# Substitutions in an antibody Fv designed against RimM

The target was the ribosome maturation factor RimM PRC barrel domain-containing protein from unclassified Lachnospiraceae.

Target sequence: MIGMHVFTEDGTEFGTLRDVLETGANDVYIIDTTDGKEVLVPAIKQCILNVDIEEQKMTIHLLEGLV

Starting Fv, numbered sequentially along each chain: VH: EVQLVESGGGLVRPGRSLRLSCTVSGFTFSLYHISWVRQAPGKGLEWISFIRRKRHGATKEYAASVKGRFTISRDDSKNIAYLQMNSLKTEDTAVYYCTRSLSVIMFGRQLYFIYVWGQGTTVTVSS VL: DIQMTQSPSSLSASVGDRVTITCRTSQDISTLVAWYQQKPGKAPKLLIFDASILMTGVPSRFSGSGSGTVFTLTISSLQPEDFAAYYCQQEKELPLTFGQGTRLEIK

In silico complex, binder last:
């Protein structure tokens, strides 16, 4: 899962999954964005729309104000 | 297993210098920021320095209490971070922790917190 | 700089008690608070970040709440291994600042 390519739902490359912080409820993904930021995304259905293991691709929904 | 192991602590007289090392393992060092946090005997925690990953310019930050006397650095090829401590004072007596710090954005807000701590190395500055 | 003030400075409690530790900040920091546990002779351990997000491996009897300038760490039904020092830390800006700590001792 680490190293997976991350895209927004419109197909734009967002970044690469760098790390997973494990929490008591949902995990939190740390993403190195293509513009050099480090972004936390909670691993909930509202945020993580699809994970394709074969393609090593994750699709996310950017909540307003997430970045 | 993620580890940060500090070394180089000891007894030193005021006005002298000491270099601490932080050897990291179990993760790709170049992807992470490093902080030093210290704790004087019987006292609380004090953040003292921060160095960003090389991709972010390896920029450095210092607490006012150590600025101008301490220098943080990193050697990614050796998986080591350093804290050079010059002009040591008795109030620098503490356990020094090397830490893997996070500097991240969540819902448009910048967050700084410490995810992994080393075991600490003790520095005693005394006559 | 953002100042963090913890209360109480020390607390004696019995196994099974409910304990609340409070951290007050010199300015509104939204939910940007972390909590750490430190056992004697050991490094601190992250319990909670963003006021309420519990790290894996931290027992569910620990909880965090608050926003703005007042934050709490609560331990329901205290256990023997919970006797330690606890620190809050503001996550908003450098320099990072910690509360002065709360020592939780067995009664």
């Amino acid at each position: 899962m680490i190293g997976m390519h991350v895209f927004t739902e419109d197909g734009t490359e967002f970044g690469t999954l760098r790390d997973v912080l494990e929490t008591g409820a949902n995990d939190v993904y740390i993403i190195d964005t293509t513009d050099g930021k480090e972004v936390l995304v909670p691993a909930i259905k509202q945020c993580i729309l699809n994970v394709d293991i074969e393609e090593q691709k994750m699709t996310i929904h950017l909540l307003e104000g997430l970045v | 297993e993620v580890q940060l192991v500090e070394s180089g602590g000891g007894l030193v007289r005021p006005g002298r210098s000491l270099r601490l090392s932080c050897t990291v393992s179990g993760f790709t060092f170049s992807l992470y920021h490093i902080s030093w946090v210290r704790q004087a005997p019987g006292k609380g925690l004090e953040w003292i320095s921060f160095i960003r990953r090389k991709r972010h310019g390896a920029t450095k930050e210092y607490a006012a209490s150590v600025k101008g006397r301490f220098t943080i650095s990193r050697d990614d090829s050796k998986n080591i971070a350093y804290l050079q401590m010059n002009s040591l004072k008795t109030e620098d007596t503490a356990v020094y922790y090397c830490t893997r710090s996070l500097s991240v954005i969540m819902f448009g807000r910048q967050l700084y917190f410490i995810y992994v701590w080393g075991q600490g190395t003790t520095v005693t500055v005394s006559s | 700089d953002i100042q963090m003030t913890q209360s109480p400075s020390s607390l004696s409690a019995s196994v099974g008690d409910r304990v609340t530790i409070t951290c007050r900040t010199s300015q509104d920091i939204s939910t940007l608070v972390a909590w750490y546990q430190q056992k004697p002779g050991k490094a601190p351990k992250l319990l909670i970040f963003d006021a309420s997000i519990l790290m894996t491996g931290v027992p569910s009897r620990f909880s965090g709440s608050g926003s703005g300038t007042v934050f709490t760490l609560t331990i329901s039904s205290l256990q023997p291994e919970d006797f330690a020092a606890y620190y809050c830390q503001q996550e908003k800006e450098l320099p990072l600042t910690f509360g002065q700590g709360t020592r939780l001792e067995i009664k």

All structures and effects described here are a model's predictions and have not been verified by experiment.

## Design 1: VH Ser103Met

VH Ser103Met, in CDR-H3, was predicted to be tolerated, scoring about level with the starting design. Serine only grazed target Glu38, and the longer methionine did no more. The starting design remained the current lead.

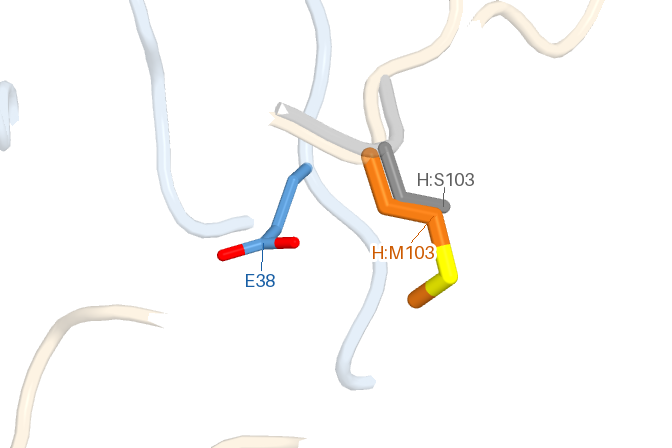
VH Ser103Met near target Glu38, with the old side chain in gray, the new one in orange and the target in blue. Only one of the repeated predictions is pictured each time, with dashes for its possible hydrogen bonds; the discussion ignores those that don't recur across predictions.

## Design 2: VH Val104Leu

VH Val104Leu was computed to be unfavorable and was dropped. Valine, in CDR-H3, rested against target Glu38 and Leu40; leucine kept both contacts and also reached Ile30. The additional contact brought no net benefit, perhaps because the larger side chain fitted the space less well.

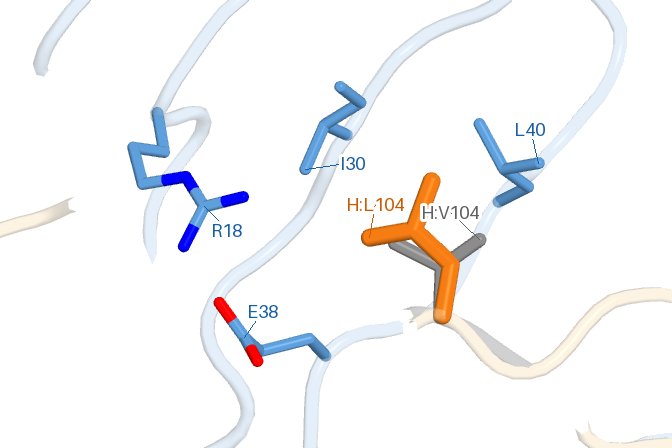
VH Val104Leu with target Arg18, Ile30, Glu38 and Leu40.

## Design 3: VH Phe113Trp

VH Phe113Trp scored below the current lead and was discarded. Both aromatic side chains at this CDR-H3 position lay against target Leu21. Tryptophan found no new partner, and its bulkier ring system may have been harder to accommodate.

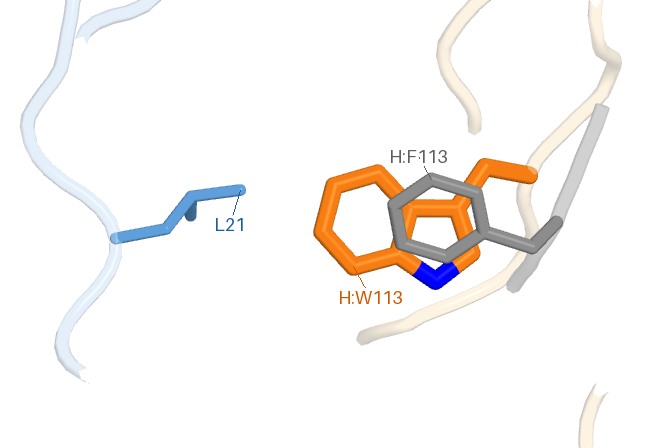
VH Phe113Trp beside target Leu21.

## Design 4: VH Met106Phe

VH Met106Phe was predicted to be advantageous and became the current lead. Methionine, in CDR-H3, had contacted target Leu40, whereas phenylalanine covered both Leu40 and Pro42. A flat, rigid ring probably suited this nonpolar stretch of strand better than a flexible chain, since aromatic rings often stack well against proline.

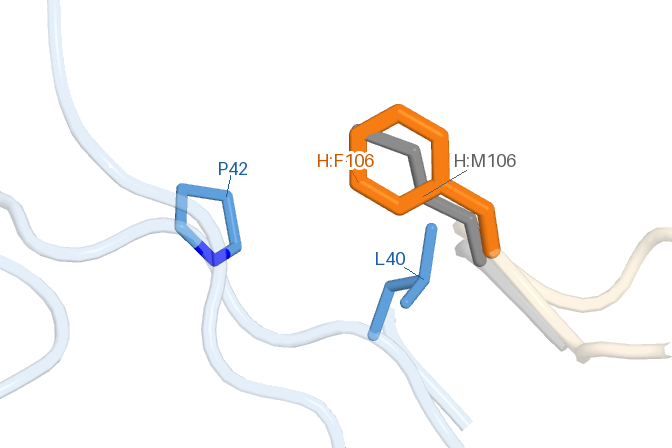
VH Met106Phe with target Leu40 and Pro42.

## Design 5: VH Tyr115Glu

The predicted effect of VH Tyr115Glu was positive, and it was carried forward with VH Phe106 in the new lead. Glutamate, like tyrosine, touched target Leu21 from CDR-H3, while VL Thr56 lost a hydrogen bond to the backbone of target Thr23. These contacts did not explain the improvement.

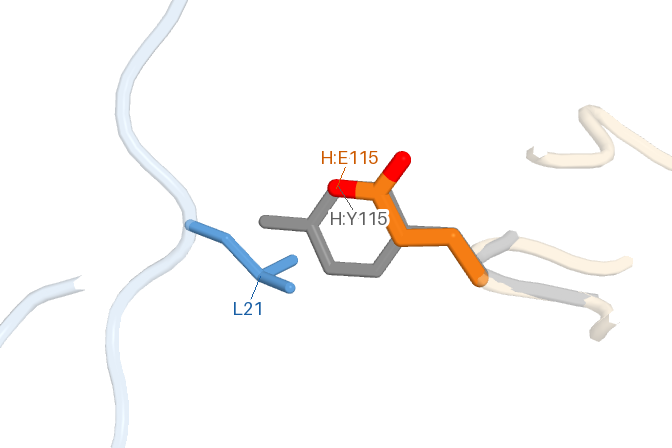
VH Tyr115Glu beside target Leu21.

## Design 6: VH Leu102Ala

VH Leu102Ala was predicted to be damaging and was not kept. Leucine, in CDR-H3, spanned target Leu21 and Ile30, but alanine made no consistent contact, and VH Glu115 also lost touch with Leu21. VH Tyr32 gained contact with target Arg18, and VH His56 a hydrogen bond to target Glu38. Apparently these could not replace the lost hydrophobic packing.

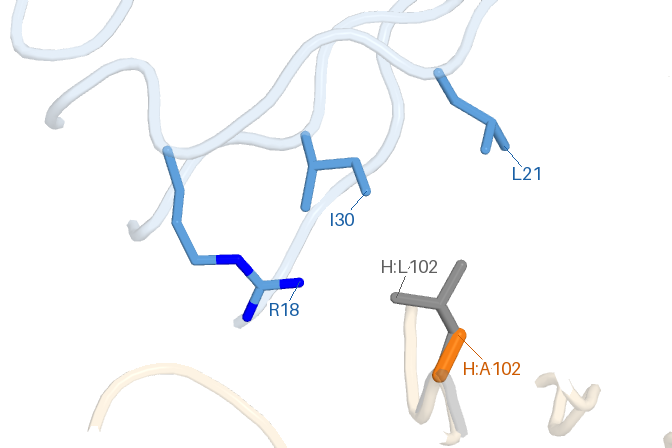
VH Leu102Ala with target Arg18, Leu21 and Ile30.

## Design 7: VH His56Asn

VH His56Asn, in CDR-H2, was computed to be neutral, leaving the lead unchanged. Asparagine preserved histidine's hydrogen bond to the backbone of target Gly36 but gave up its contact with Glu38. Other changes may have compensated: VH His33 settled against target Glu38, VH Tyr32 met target Arg18, and VH Arg53 bonded to the target Gly36 backbone.

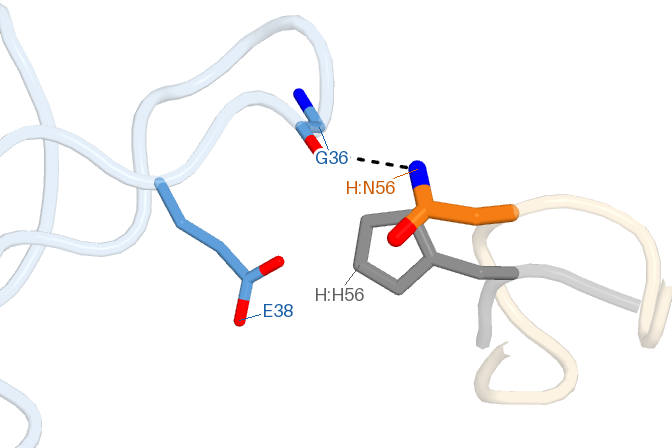
VH His56Asn with target Gly36 and Glu38.

## Design 8: VH Val104Asn

VH Val104Asn was far inferior by the score and was rejected. Asparagine still touched target Glu38 and Leu40, although VH Arg55 lost its hydrogen bond to the backbone of target Thr33. Pressing a polar amide against leucine probably cost favorable interactions with water without replacing them.

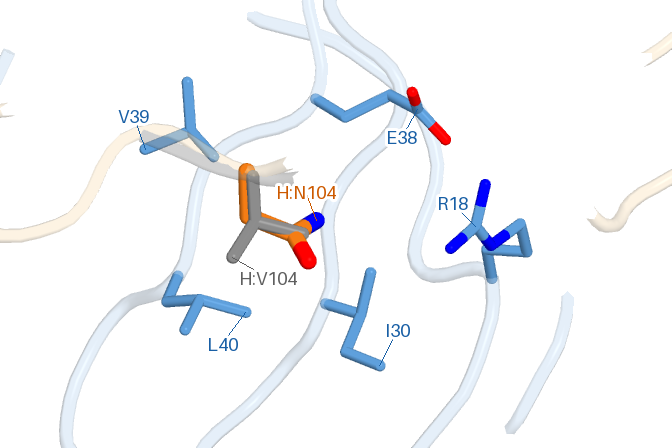
VH Val104Asn with target Arg18, Ile30, Glu38, Val39 and Leu40.

## Design 9: VH Val104Ile

VH Val104Ile scored below the current lead, so valine stayed. Isoleucine retained the contact with target Leu40 but lost that with Glu38. Taken together, the substitutions here suggested a site selective for both size and polarity: larger hydrocarbons were unfavorable, and a small polar side chain much more so.

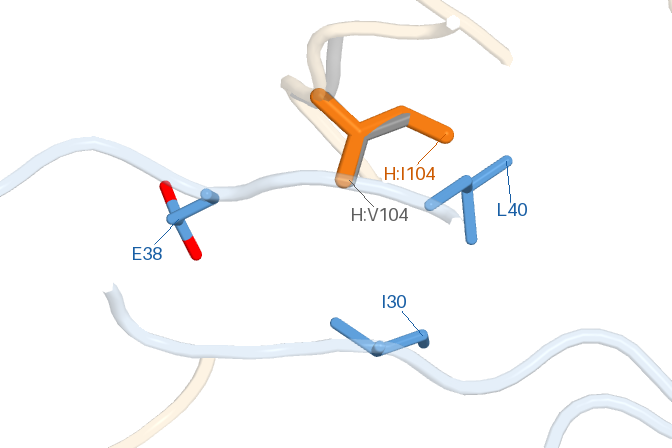
VH Val104Ile with target Ile30, Glu38 and Leu40.

## Design 10: VH Arg100Lys

VH Arg100Lys made little predicted difference and was not adopted. This CDR-H3 arginine had formed a salt bridge with target Asp19 in the starting design, but in the current lead it only brushed that residue, as did lysine. VH Arg55 lost its bond to target Thr33, and VH Leu102 its contact with target Ile30, without evident cost.

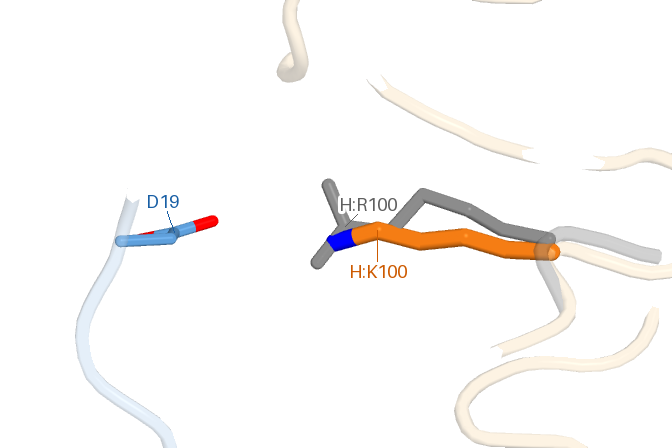
VH Arg100Lys near target Asp19.

## Design 11: VH Leu31Ala

VH Leu31Ala, in CDR-H1, scored about the same as the current lead, which was retained. Alanine still touched target Arg18 and hydrogen-bonded to it through the binder's backbone, so leucine's extra length appeared dispensable. The bond from VH Arg55 to target Thr33 was again lost.

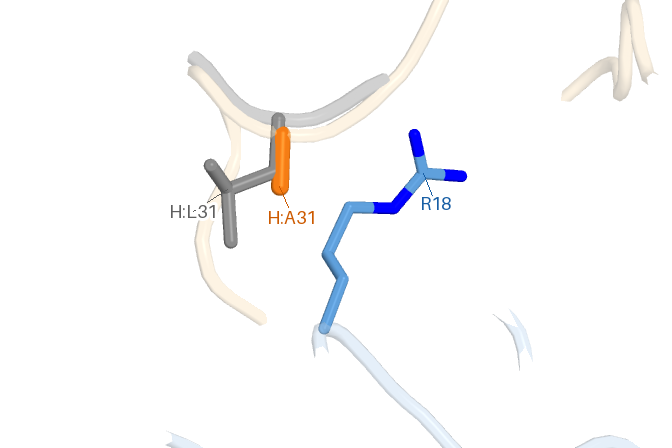
VH Leu31Ala beside target Arg18.

## Design 12: VH Ser103Ala

VH Ser103Ala was predicted to be tolerated but did not displace the lead. Like serine and methionine, alanine made only marginal contact with target Glu38. The similar outcomes suggested that this side chain contributed little to the interface.

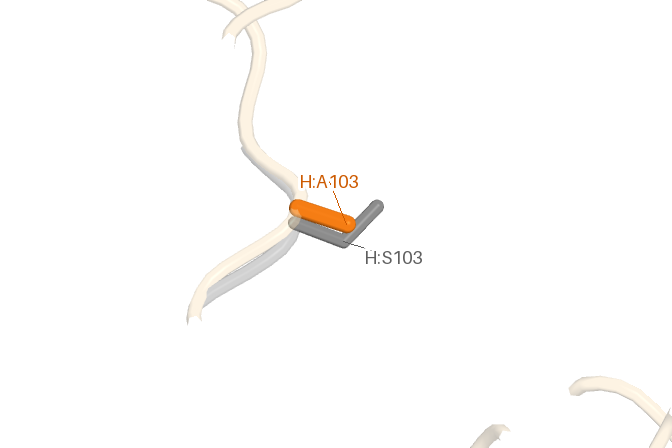
VH Ser103Ala, with no target residue close enough to be drawn.

## Design 13: VH Phe107Tyr

The predicted effect of VH Phe107Tyr was negligible, and phenylalanine was kept. Tyrosine lost the contact with target Pro42 but preserved both the packing against Leu66 and the main-chain hydrogen bond to it. VH Phe106 also covered target Pro42, which may have softened the loss.

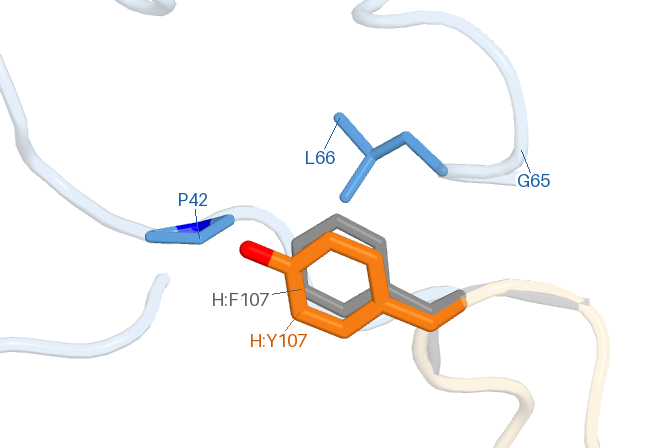
VH Phe107Tyr with target Pro42, Gly65 and Leu66.

## Design 14: VL Leu54Met

VL Leu54Met, in CDR-L2, was computed to be neutral and was not carried forward. Both residues bonded to target Gly24 backbone to backbone, an interaction largely independent of the side chain. VL Thr56 gained hydrogen bonds to the backbone of target Glu22 and Thr23, with no clear benefit.

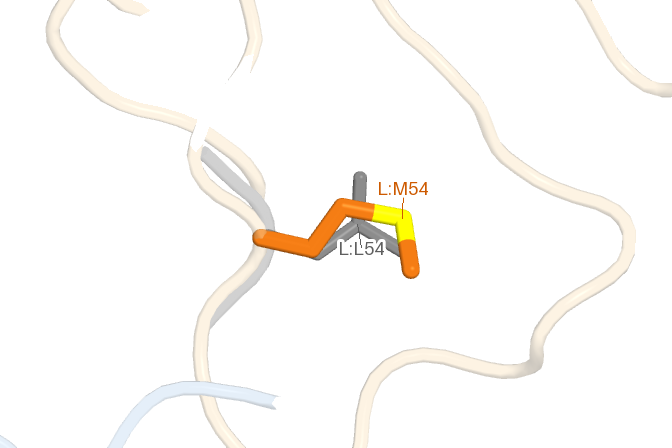
VL Leu54Met, with no target residue close enough to be drawn.

## Design 15: VL Met55Asp

VL Met55Asp was inferior by the score and was set aside. Methionine, in CDR-L2, had nestled against target Leu21, whereas aspartate merely skimmed Glu22, Thr23 and Gly24. The likely causes were the lost nonpolar contact and a negative charge placed near target Glu22.

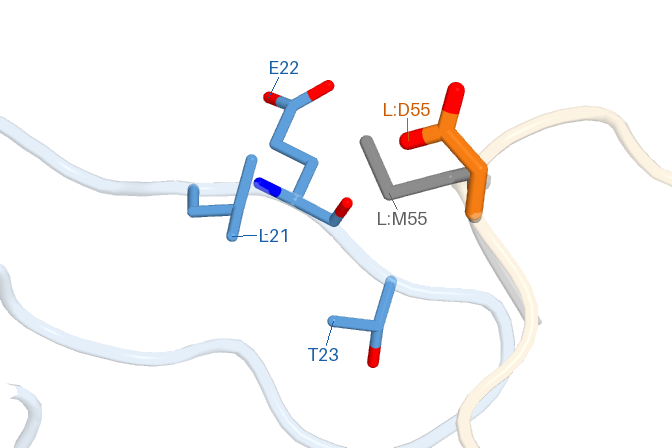
VL Met55Asp with target Leu21, Glu22 and Thr23.

## Design 16: VH Arg53Gly

VH Arg53Gly, in CDR-H2, scored roughly level with the current lead and was not adopted. Glycine gave up arginine's salt bridges to target Asp32 and Glu38. VH Arg55 also lost its links to target Asp32 and Thr33, and VH His56 its bond to target Gly36. Relief of repulsion from nearby target Arg18, which VH Tyr32 now touched, may have offset these losses.

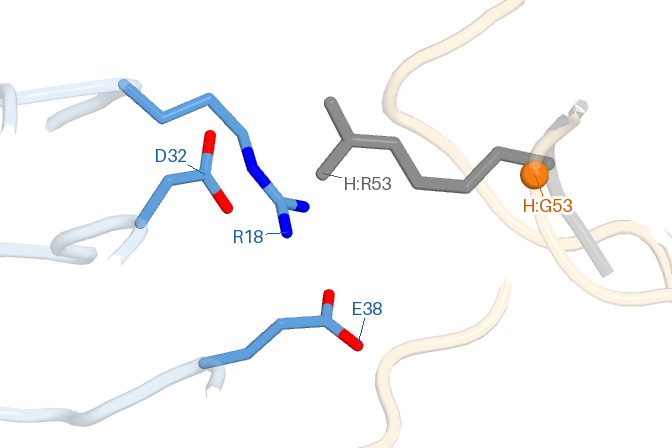
VH Arg53Gly with target Arg18, Asp32 and Glu38.

## The final design and what the predictions favored

The best design was Design 5, carrying VH Met106Phe/Tyr115Glu. It scored far above the starting design, and its interface was predicted with moderate confidence.

Final sequence: VH: EVQLVESGGGLVRPGRSLRLSCTVSGFTFSLYHISWVRQAPGKGLEWISFIRRKRHGATKEYAASVKGRFTISRDDSKNIAYLQMNSLKTEDTAVYYCTRSLSVIFFGRQLYFIEVWGQGTTVTVSS VL: DIQMTQSPSSLSASVGDRVTITCRTSQDISTLVAWYQQKPGKAPKLLIFDASILMTGVPSRFSGSGSGTVFTLTISSLQPEDFAAYYCQQEKELPLTFGQGTRLEIK

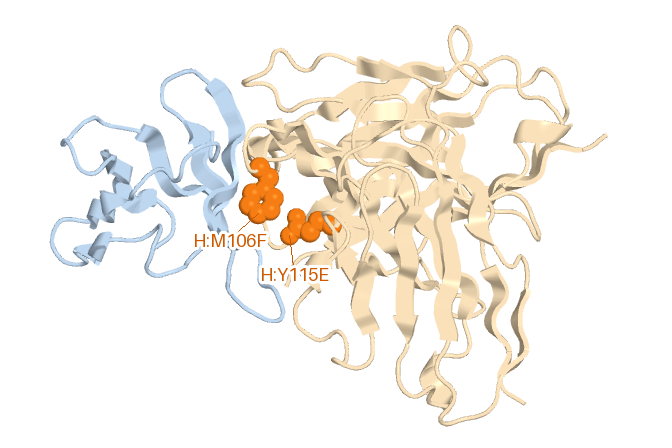
The final complex, with the target in pale blue, the binder in pale orange and the side chains that differ from the start as orange spheres.

The predictions favored well-fitted nonpolar side chains over the target's hydrophobic strand residues. These were leucine at VH 102 across target Leu21 and Ile30, a compact valine at VH 104 against target Glu38 and Leu40, and phenylalanine at VH 106 over target Leu40 and Pro42. Target Leu21 was also served by phenylalanine at VH 113 and methionine at VL 55. Glutamate was preferred to tyrosine at VH 115, for no clear structural reason.

Main-chain hydrogen bonds from VH Ile105, Phe107 and Gly108 and from VL Leu54 and Thr56 completed the modelled interface. Either aromatic residue tested served at VH 107. VH 31, 53, 56, 100 and 103 and VL 54 accepted the substitutions tried, and even the CDR-H2 salt bridges appeared expendable.

The changes to avoid, according to the predictions, were shortening VH Leu102, enlarging VH Val104 or Phe113, placing aspartate at VL 55 and, above all, putting a polar amide at VH 104.